Student: How does this 64-residue minibinder sit on its target, the regulatory protein RecX from Saprospiraceae?

Target: MAKIYSTRDIFLEKMKKYCSYQERSHADVNKKLYELQLDAELRDEITFELIQQNFLNEERFARAIVRGKFRMNDWGKIKIKQQLKQHHIVDSLIHMAMTEIDEEEYLQKIKLLIQKKYDSLSNELPFKRFQKTILSLVQKGYEQPLVFQIAKNMNLEKNK

Starting design: AFEEFARALRAQGSPELIEAFERVERLRDRMRASPGASREEQRRMQRELNRAYPRFMALLAADQ

This is the structural model for those sequences.
């Protein structure tokens, strides 16, 4: 007995697999459905069903991004927020998702990254060594005043 | 490390970089010295500091 699937059912199952591979934003899903050349009504219908069946959840996506970028890529909050804005995540949800970062862990990571970068630059003259250390953290998305304050108060030369 | 960085910056930095650094340092010192400042004064100092850091960092990144 052969199974017959509607066009809707075929693409819905494809999109369920897409969302199951990793958390997706609404922007991710919209882009994928558009690339599949589905008309607007079918795209909306599939998106609605993905939400109803909990394959697509923007809060879950935002929280996963925050955890992953902080823990795996050592990104600071500024860069993580920029990533979420690129996915069109609204500000209220961004603020909620950022609570995934423990503040004490955040400060400890900044200290560890500053020390690690400073140690790696042992052949640089003092100005460039400190400069490059600060800029490295800022480029990873850590807040400028916080990075500078922490670095200023650290005894970076202790490890001999 | 910071003290060596600060000395080198003051001796070798461009006039714009030195000015931006000193502004950040003065604002930080003023905020530390004013623990009893009103909420309005604290907000004003924080806004000034928030405006001062991006200029300082841009000049620091451009300094060769």
């Amino acid at each position: 007995m052969a199974k017959i699937y509607s066009t809707r059912d075929i693409f819905l199952e494809k999109m369920k697999k897409y969302c199951s591979y990793q958390e997706r934003s609404h922007a991710d899903v919209n882009k994928k459905l558009y690339e599949l050349q589905l008309d607007a009504e079918l795209r909306d219908e599939i998106t609605f069903e993905l939400i109803q069946q909990n394959f697509l959840n923007e809060e879950r996506f935002a929280r996963a991004i925050v955890r992953g970028k902080f823990r795996m890529n050592d990104w600071g909050k500024i860069k993580i927020k920029q990533q979420l804005k690129q996915h069109h995540i609204v500000d209220s949800l961004i603020h909620m998702a950022m609570t995934e970062i423990d503040e004490e862990e955040y400060l400890q990571k900044i200290k560890l990254l500053i020390q690690k970068k400073y140690d790696s630059l042992s052949n640089e003259l003092p100005f460039k060594r400190f400069q490059k250390t600060i800029l490295s953290l800022v480029q990873k998305g850590y807040e400028q005043p916080l990075v500078f304050q922490i670095a200023k108060n650290m005894n970076l030369e202790k490890n001999k | 490390a910071f003290e060596e960085f600060a000395r080198a910056l003051r001796a070798q930095g461009s006039p714009e970089l030195i000015e931006a650094f000193e502004r950040v340092e003065r604002l930080r010192d003023r905020m530390r010295a004013s623990p009893g400042a009103s909420r309005e004064e604290q907000r004003r100092m924080q806004r000034e500091l928030n405006r001062a850091y991006p200029r300082f960092m841009a000049l620091l990144a451009a300094d060769q």

Tutor: Its three helices meet a largely helical surface. Binder F2, F5, A8 and L9 cover the target's F127 and F130, while F21, Y53 and F56 gather around target F148, near the positive K152. Residues numbered above 100 are always the target's. All structures and binding effects here are computed predictions, not laboratory measurements.

Student: Take F5L with A8I, in the first helix. F5 lies against target F127, F130 and F148, and A8 against F127.

Tutor: This variant is predicted to bind much worse. It has no reliable placement, so its contacts are unknown. Leucine may cover the target's rings less well, or isoleucine may crowd F127.

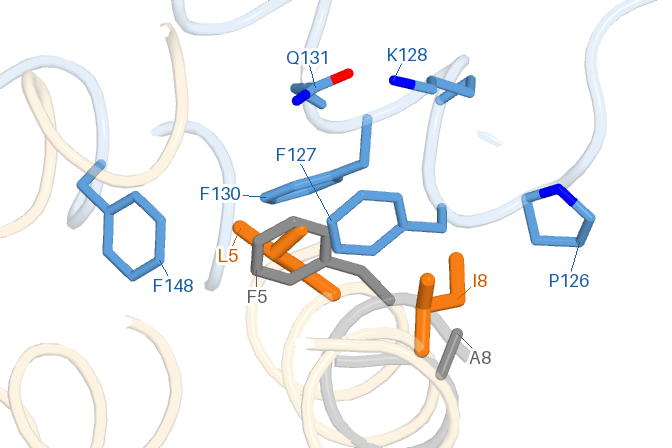
F5L and A8I overlaid on the earlier pose near F127, F130 and F148, with old side chains gray, new ones orange and target residues blue. Dashes in these pictures mark polar contacts in a single prediction; the text counts only contacts that most of the models share.

Student: What about E4Y and F56S? E4 touches target P126 and sits near the like-charged E157; F56, in the third helix, touches F148.

Tutor: Predicted affinity decreases sharply, and the pose is uncertain. Tyrosine removes a possible repulsion, but small, polar serine probably leaves F148 poorly covered.

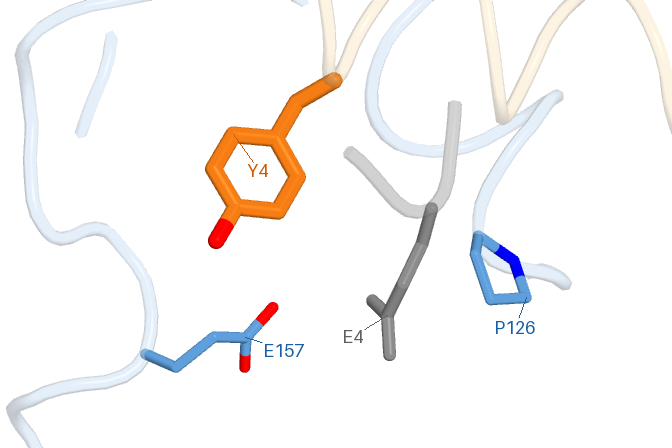
E4Y overlaid on the earlier pose beside target P126 and E157.

Student: And L9M with L60V? Both leucines touch target F127, and L60 also meets Q131, hydrogen-bonding to it through the backbone.

Tutor: The pair underperforms badly in silico, with no dependable pose. Both replacements are hydrophobic, so shape may matter: valine is shorter and less suited to a helix, and methionine is more flexible.

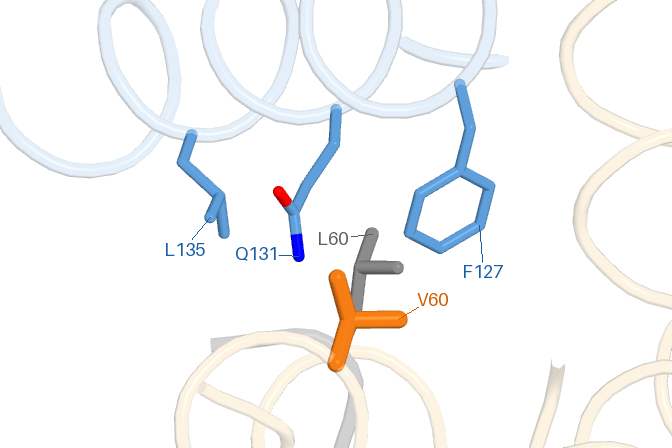
L60V overlaid on the earlier pose near target F127, Q131 and L135.

Student: Suppose we combine A1L, A8P, L9F and F56L. Terminal A1 rests on target Y118, F130 and L156, A8 and L9 on F127, and F56 on F148.

Tutor: That is expected to be a far weaker binder, and its position is unresolved. Proline lacks the backbone NH a helix needs, making A8P a suspect, though the other edits also reshape contacts.

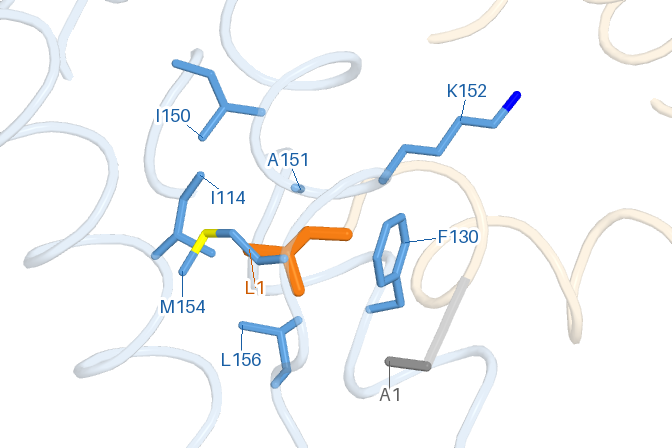
A1L overlaid on the earlier pose near target F130, M154 and L156.

Student: How do F2D, F5V, R28S and L60G fare? F2 meets target F130, F148 and K152; F5 meets all three phenylalanines; R28, in the second helix, is near K152; and L60 touches F127 and Q131.

Tutor: Predicted affinity decreases, and no trustworthy pose emerges. Losing so much hydrophobic surface probably outweighs any relief from removing a positive charge near K152.

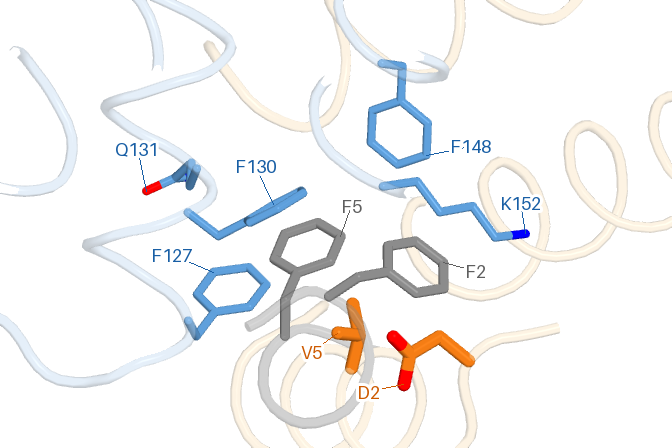
F5V and F2D overlaid on the earlier pose near target F127, F130, F148 and K152.

Student: Then F2Y with Y53K? F2 touches target F130, F148 and K152, and Y53 lies along Q144, P145 and F148.

Tutor: The variant is predicted to bind far worse, without a settled pose. A hydroxyl at position 2 may be hard to bury, and lysine swaps a broad ring for a charge beside F148.

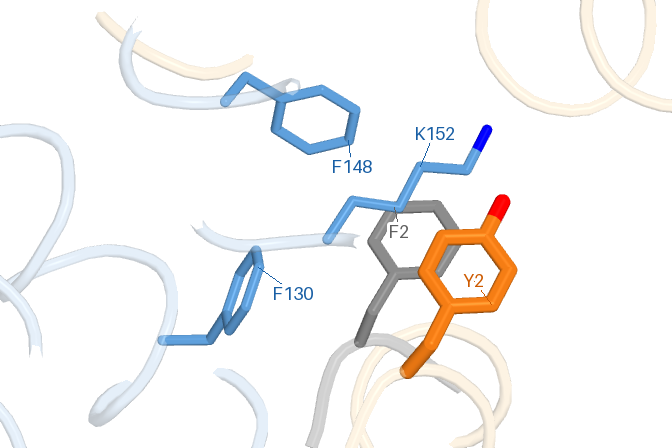
F2Y beside target F130, F148 and K152.

Student: What happens with R28Q and D63S? R28 is near target K152, and D63, at the end of the third helix, has a backbone hydrogen bond to K128.

Tutor: Predicted affinity increases greatly, and this becomes the running best. Q28 just grazes P145, while S63 keeps the backbone bond and adds contact with F127. Neutral glutamine plausibly relieves repulsion from K152, and serine may suit an aromatic neighbour better than aspartate does. The credit can't be divided.

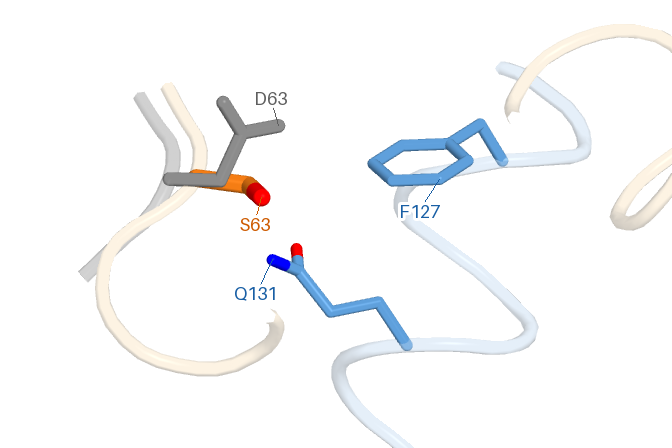
D63S near target F127 and Q131.

Student: From there, what about F5Y and F21E? F5 touches target F127, F130 and F148; F21, in the second helix, touches F148.

Tutor: They underperform heavily in silico, leaving the pose in doubt. Both add polar groups to a hydrophobic patch, and burying glutamate would probably be especially costly.

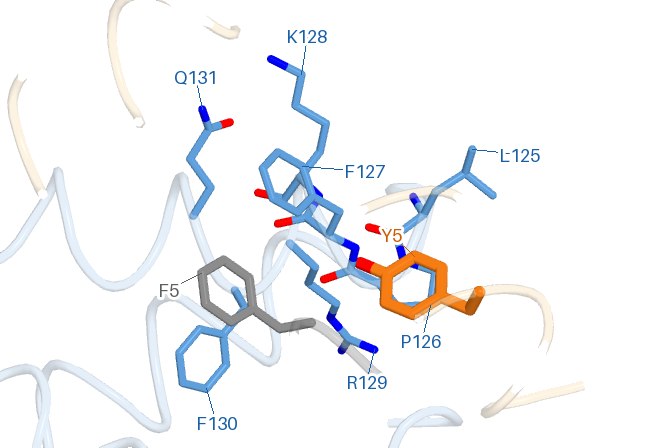
F5Y overlaid on the earlier pose near target F127, F130 and Q131.

Student: Consider A1V, F56L, L60M and A61D. A1 touches target Y118 and L156, F56 touches F148, L60 meets F127 and Q131, and A61 rests on L135.

Tutor: A much weaker binder is expected, with no clear placement. Aspartate is a poor chemical match for L135, though the three hydrophobic swaps may also spoil the fit.

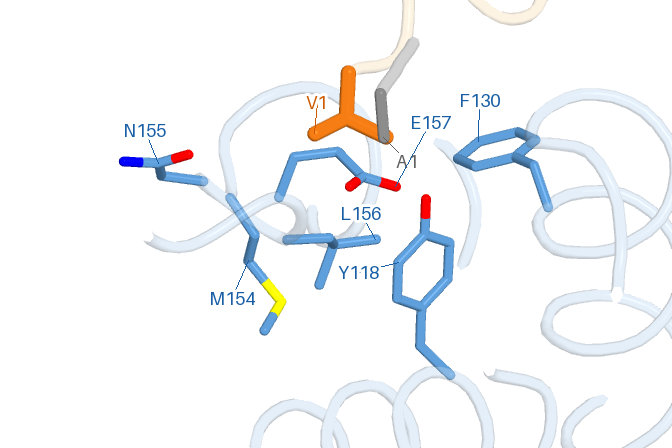
A1V near target Y118, F130 and L156.

Student: And G13Q with M57F? G13, in a loop, has no lasting target contact. M57, in the third helix, touches I134, Q144 and F148.

Tutor: This variant is predicted to bind better and becomes the running best. Q13 reaches F127, and F57 keeps methionine's partners while adding L135 and V138. L60 gains I134 and S63 hydrogen-bonds to Q131, although F5 loses F148 and S63 loses F127. The ring may fill a hydrophobic hollow more fully, but Q13 could contribute too.

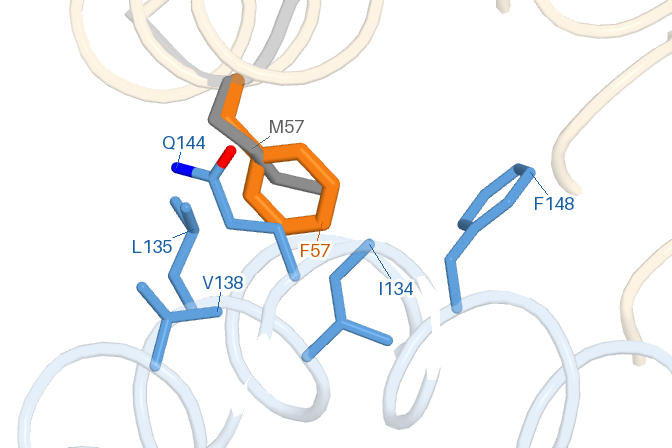
M57F among target I134, L135, V138, Q144 and F148.

Student: What of F5R, Y53F, A61E and S63Q? F5 now touches target F127, F130 and Q131; Y53 meets Q144, P145 and F148; A61 touches L135; and S63 bonds to Q131.

Tutor: Predicted affinity decreases steeply, and the binder can't be placed with confidence. Charges at 5 and 61 would face hydrophobic partners, a likely penalty that obscures the effect of the subtler edits.

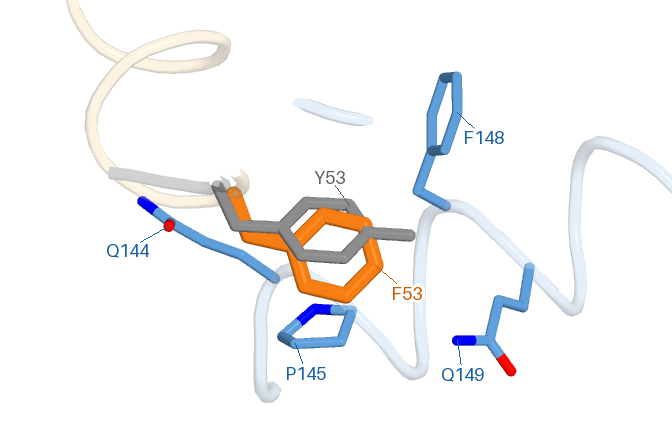
Y53F overlaid on the earlier pose near target Q144, P145, F148 and Q149.

Student: How about E41R and Q64L? E41, in the third helix, has no steady partner on the target, and terminal Q64 only brushes K128.

Tutor: The variant underperforms the running best in silico. R41 still has no steady partner, while L64 lies against K128 and Q131. F5 regains F148, F57 gains P145 and Q28 hydrogen-bonds to K152, but the F21–F148, Q28–Q149 and Y53–Q144 contacts disappear. This mixed exchange doesn't clearly explain the result.

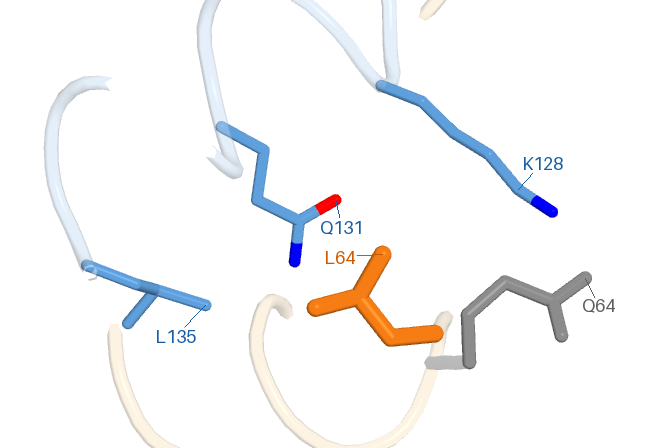
Q64L near target K128, Q131 and L135.

Student: Take F2M with A61K. F2 sits against target F130, F148 and K152, and A61 against L135.

Tutor: It is predicted to bind much worse, with an unreliable pose. Methionine lacks the flat ring that may suit F130 and F148, and lysine brings bulk and charge beside L135.

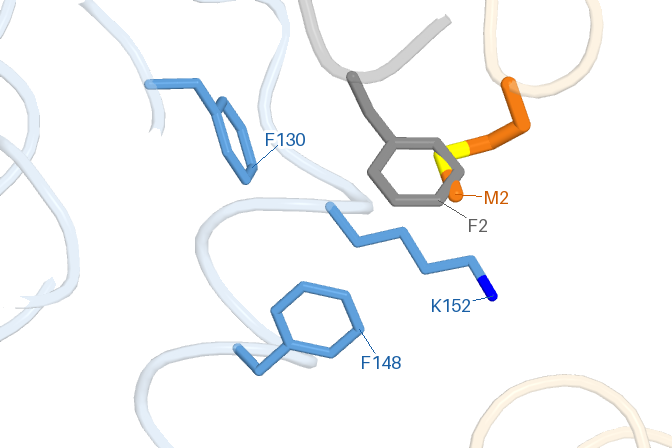
F2M overlaid on the earlier pose near target F130, F148 and K152.

Student: What do A8V and E25I do? A8 lightly touches target F127, and E25, in the second helix, forms a salt bridge with K152.

Tutor: Predicted affinity decreases markedly, and no pose is convincing. The salt bridge is necessarily gone, but shape may be the trouble: both new side chains branch close to the backbone, which is awkward in a helix.

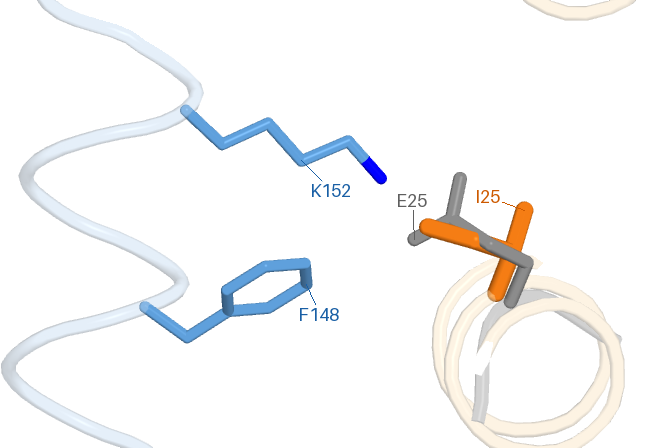
E25I overlaid on the earlier pose beside target F148 and K152.

Student: And A1R, F56L, L60K and A61S? A1 touches target Y118 and L156, F56 touches F148, L60 meets F127, Q131 and I134, and A61 touches L135.

Tutor: This is expected to be a far weaker binder, its placement undetermined. Lysine at 60 would put a charge among hydrophobic partners. F56L recurs in poor variants, but always with other edits, so its own cost is unknown.

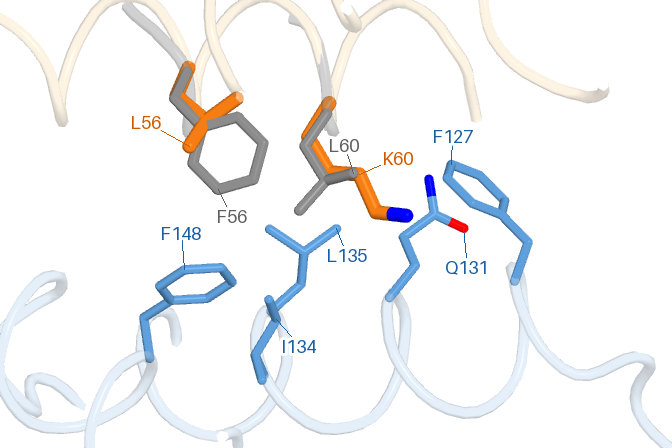
L60K and F56L overlaid on the earlier pose near target F127, Q131, I134 and F148.

Student: What about E25K with F57Y? E25 pairs with target K152, and F57 touches I134, L135, V138, Q144 and F148.

Tutor: The variant underperforms by a wide margin in silico and lacks a credible pose. Lysine probably turns attraction to K152 into repulsion, and tyrosine's hydroxyl may not fit the mostly hydrophobic hollow.

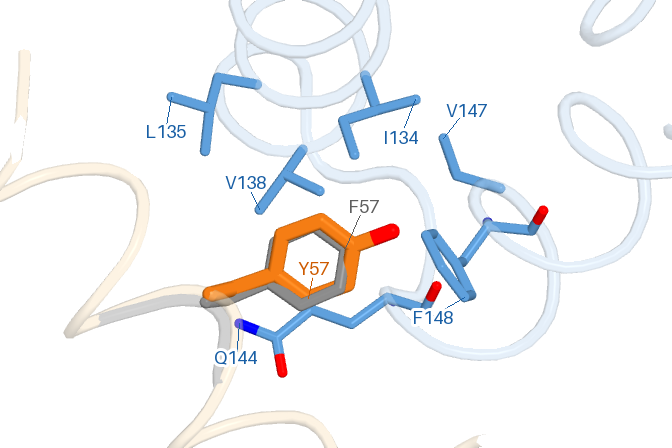
F57Y overlaid on the earlier pose near target I134, V138, Q144 and F148.

Student: Suppose we make I18V, E25M, Q28E and Q64L. I18, in the second helix, has no steady target contact; E25 pairs with K152; Q28 touches Q149; and Q64 brushes K128.

Tutor: This variant is predicted to bind better and becomes the running best. V18 makes no steady contact, M25 lies against F148 and K152, E28 keeps Q149, and L64 meets Q131, K132 and L135. A1 gains a backbone hydrogen bond to E157, while F57 loses L135 and L60 loses F127. Unbranched methionine may replace the salt bridge with useful hydrophobic contact, with E28 keeping negative charge nearby. Q64L also appeared in a poorer variant, so it is no guarantee of improvement.

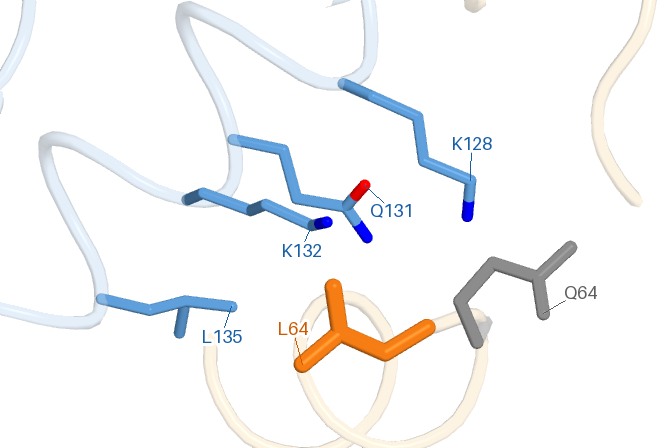
Q64L near target K128, Q131, K132 and L135.

Student: Which design comes out best overall?

Tutor: That one, carrying G13Q, I18V, E25M, R28E, M57F, D63S and Q64L. It is predicted to bind far better than the start, with a confidently modelled interface.

Final design: AFEEFARALRAQQSPELVEAFERVMRLEDRMRASPGASREEQRRMQRELNRAYPRFFALLAASL

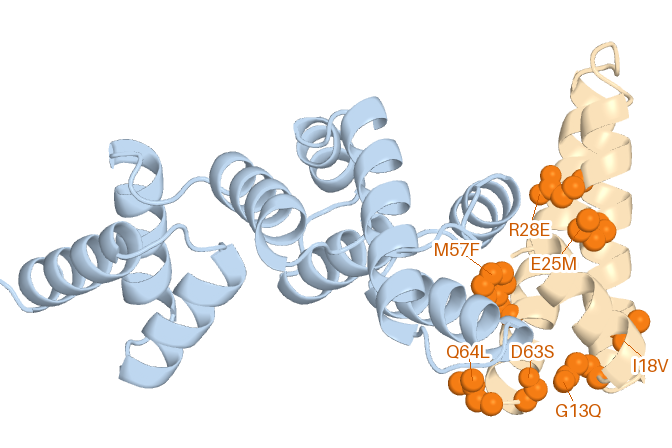
The final complex, with the target pale blue, the binder pale orange and side chains that differ from the start as orange spheres.

Student: So what does this target want from a binder?

Tutor: The predictions favor hydrophobic cover for target F127, F130 and F148: binder phenylalanines at 2, 5, 21 and 56, tyrosine at 53, and leucines at 9 and 60. They favor phenylalanine at 57 against I134 and V138, and alanine at 1, 8 and 61. Near K152, the better designs have glutamate or methionine at 25 and glutamine or glutamate at 28. At the edges, the best has Q13 against F127, S63 bonding to Q131, and L64 against L135.

They disfavor adding positive charge near K152, putting polar groups into the hydrophobic patches, shrinking the aromatic side chains, and placing proline or branched residues at 8. Since every variant combines edits, these preferences are inferences, and none is established for a single position.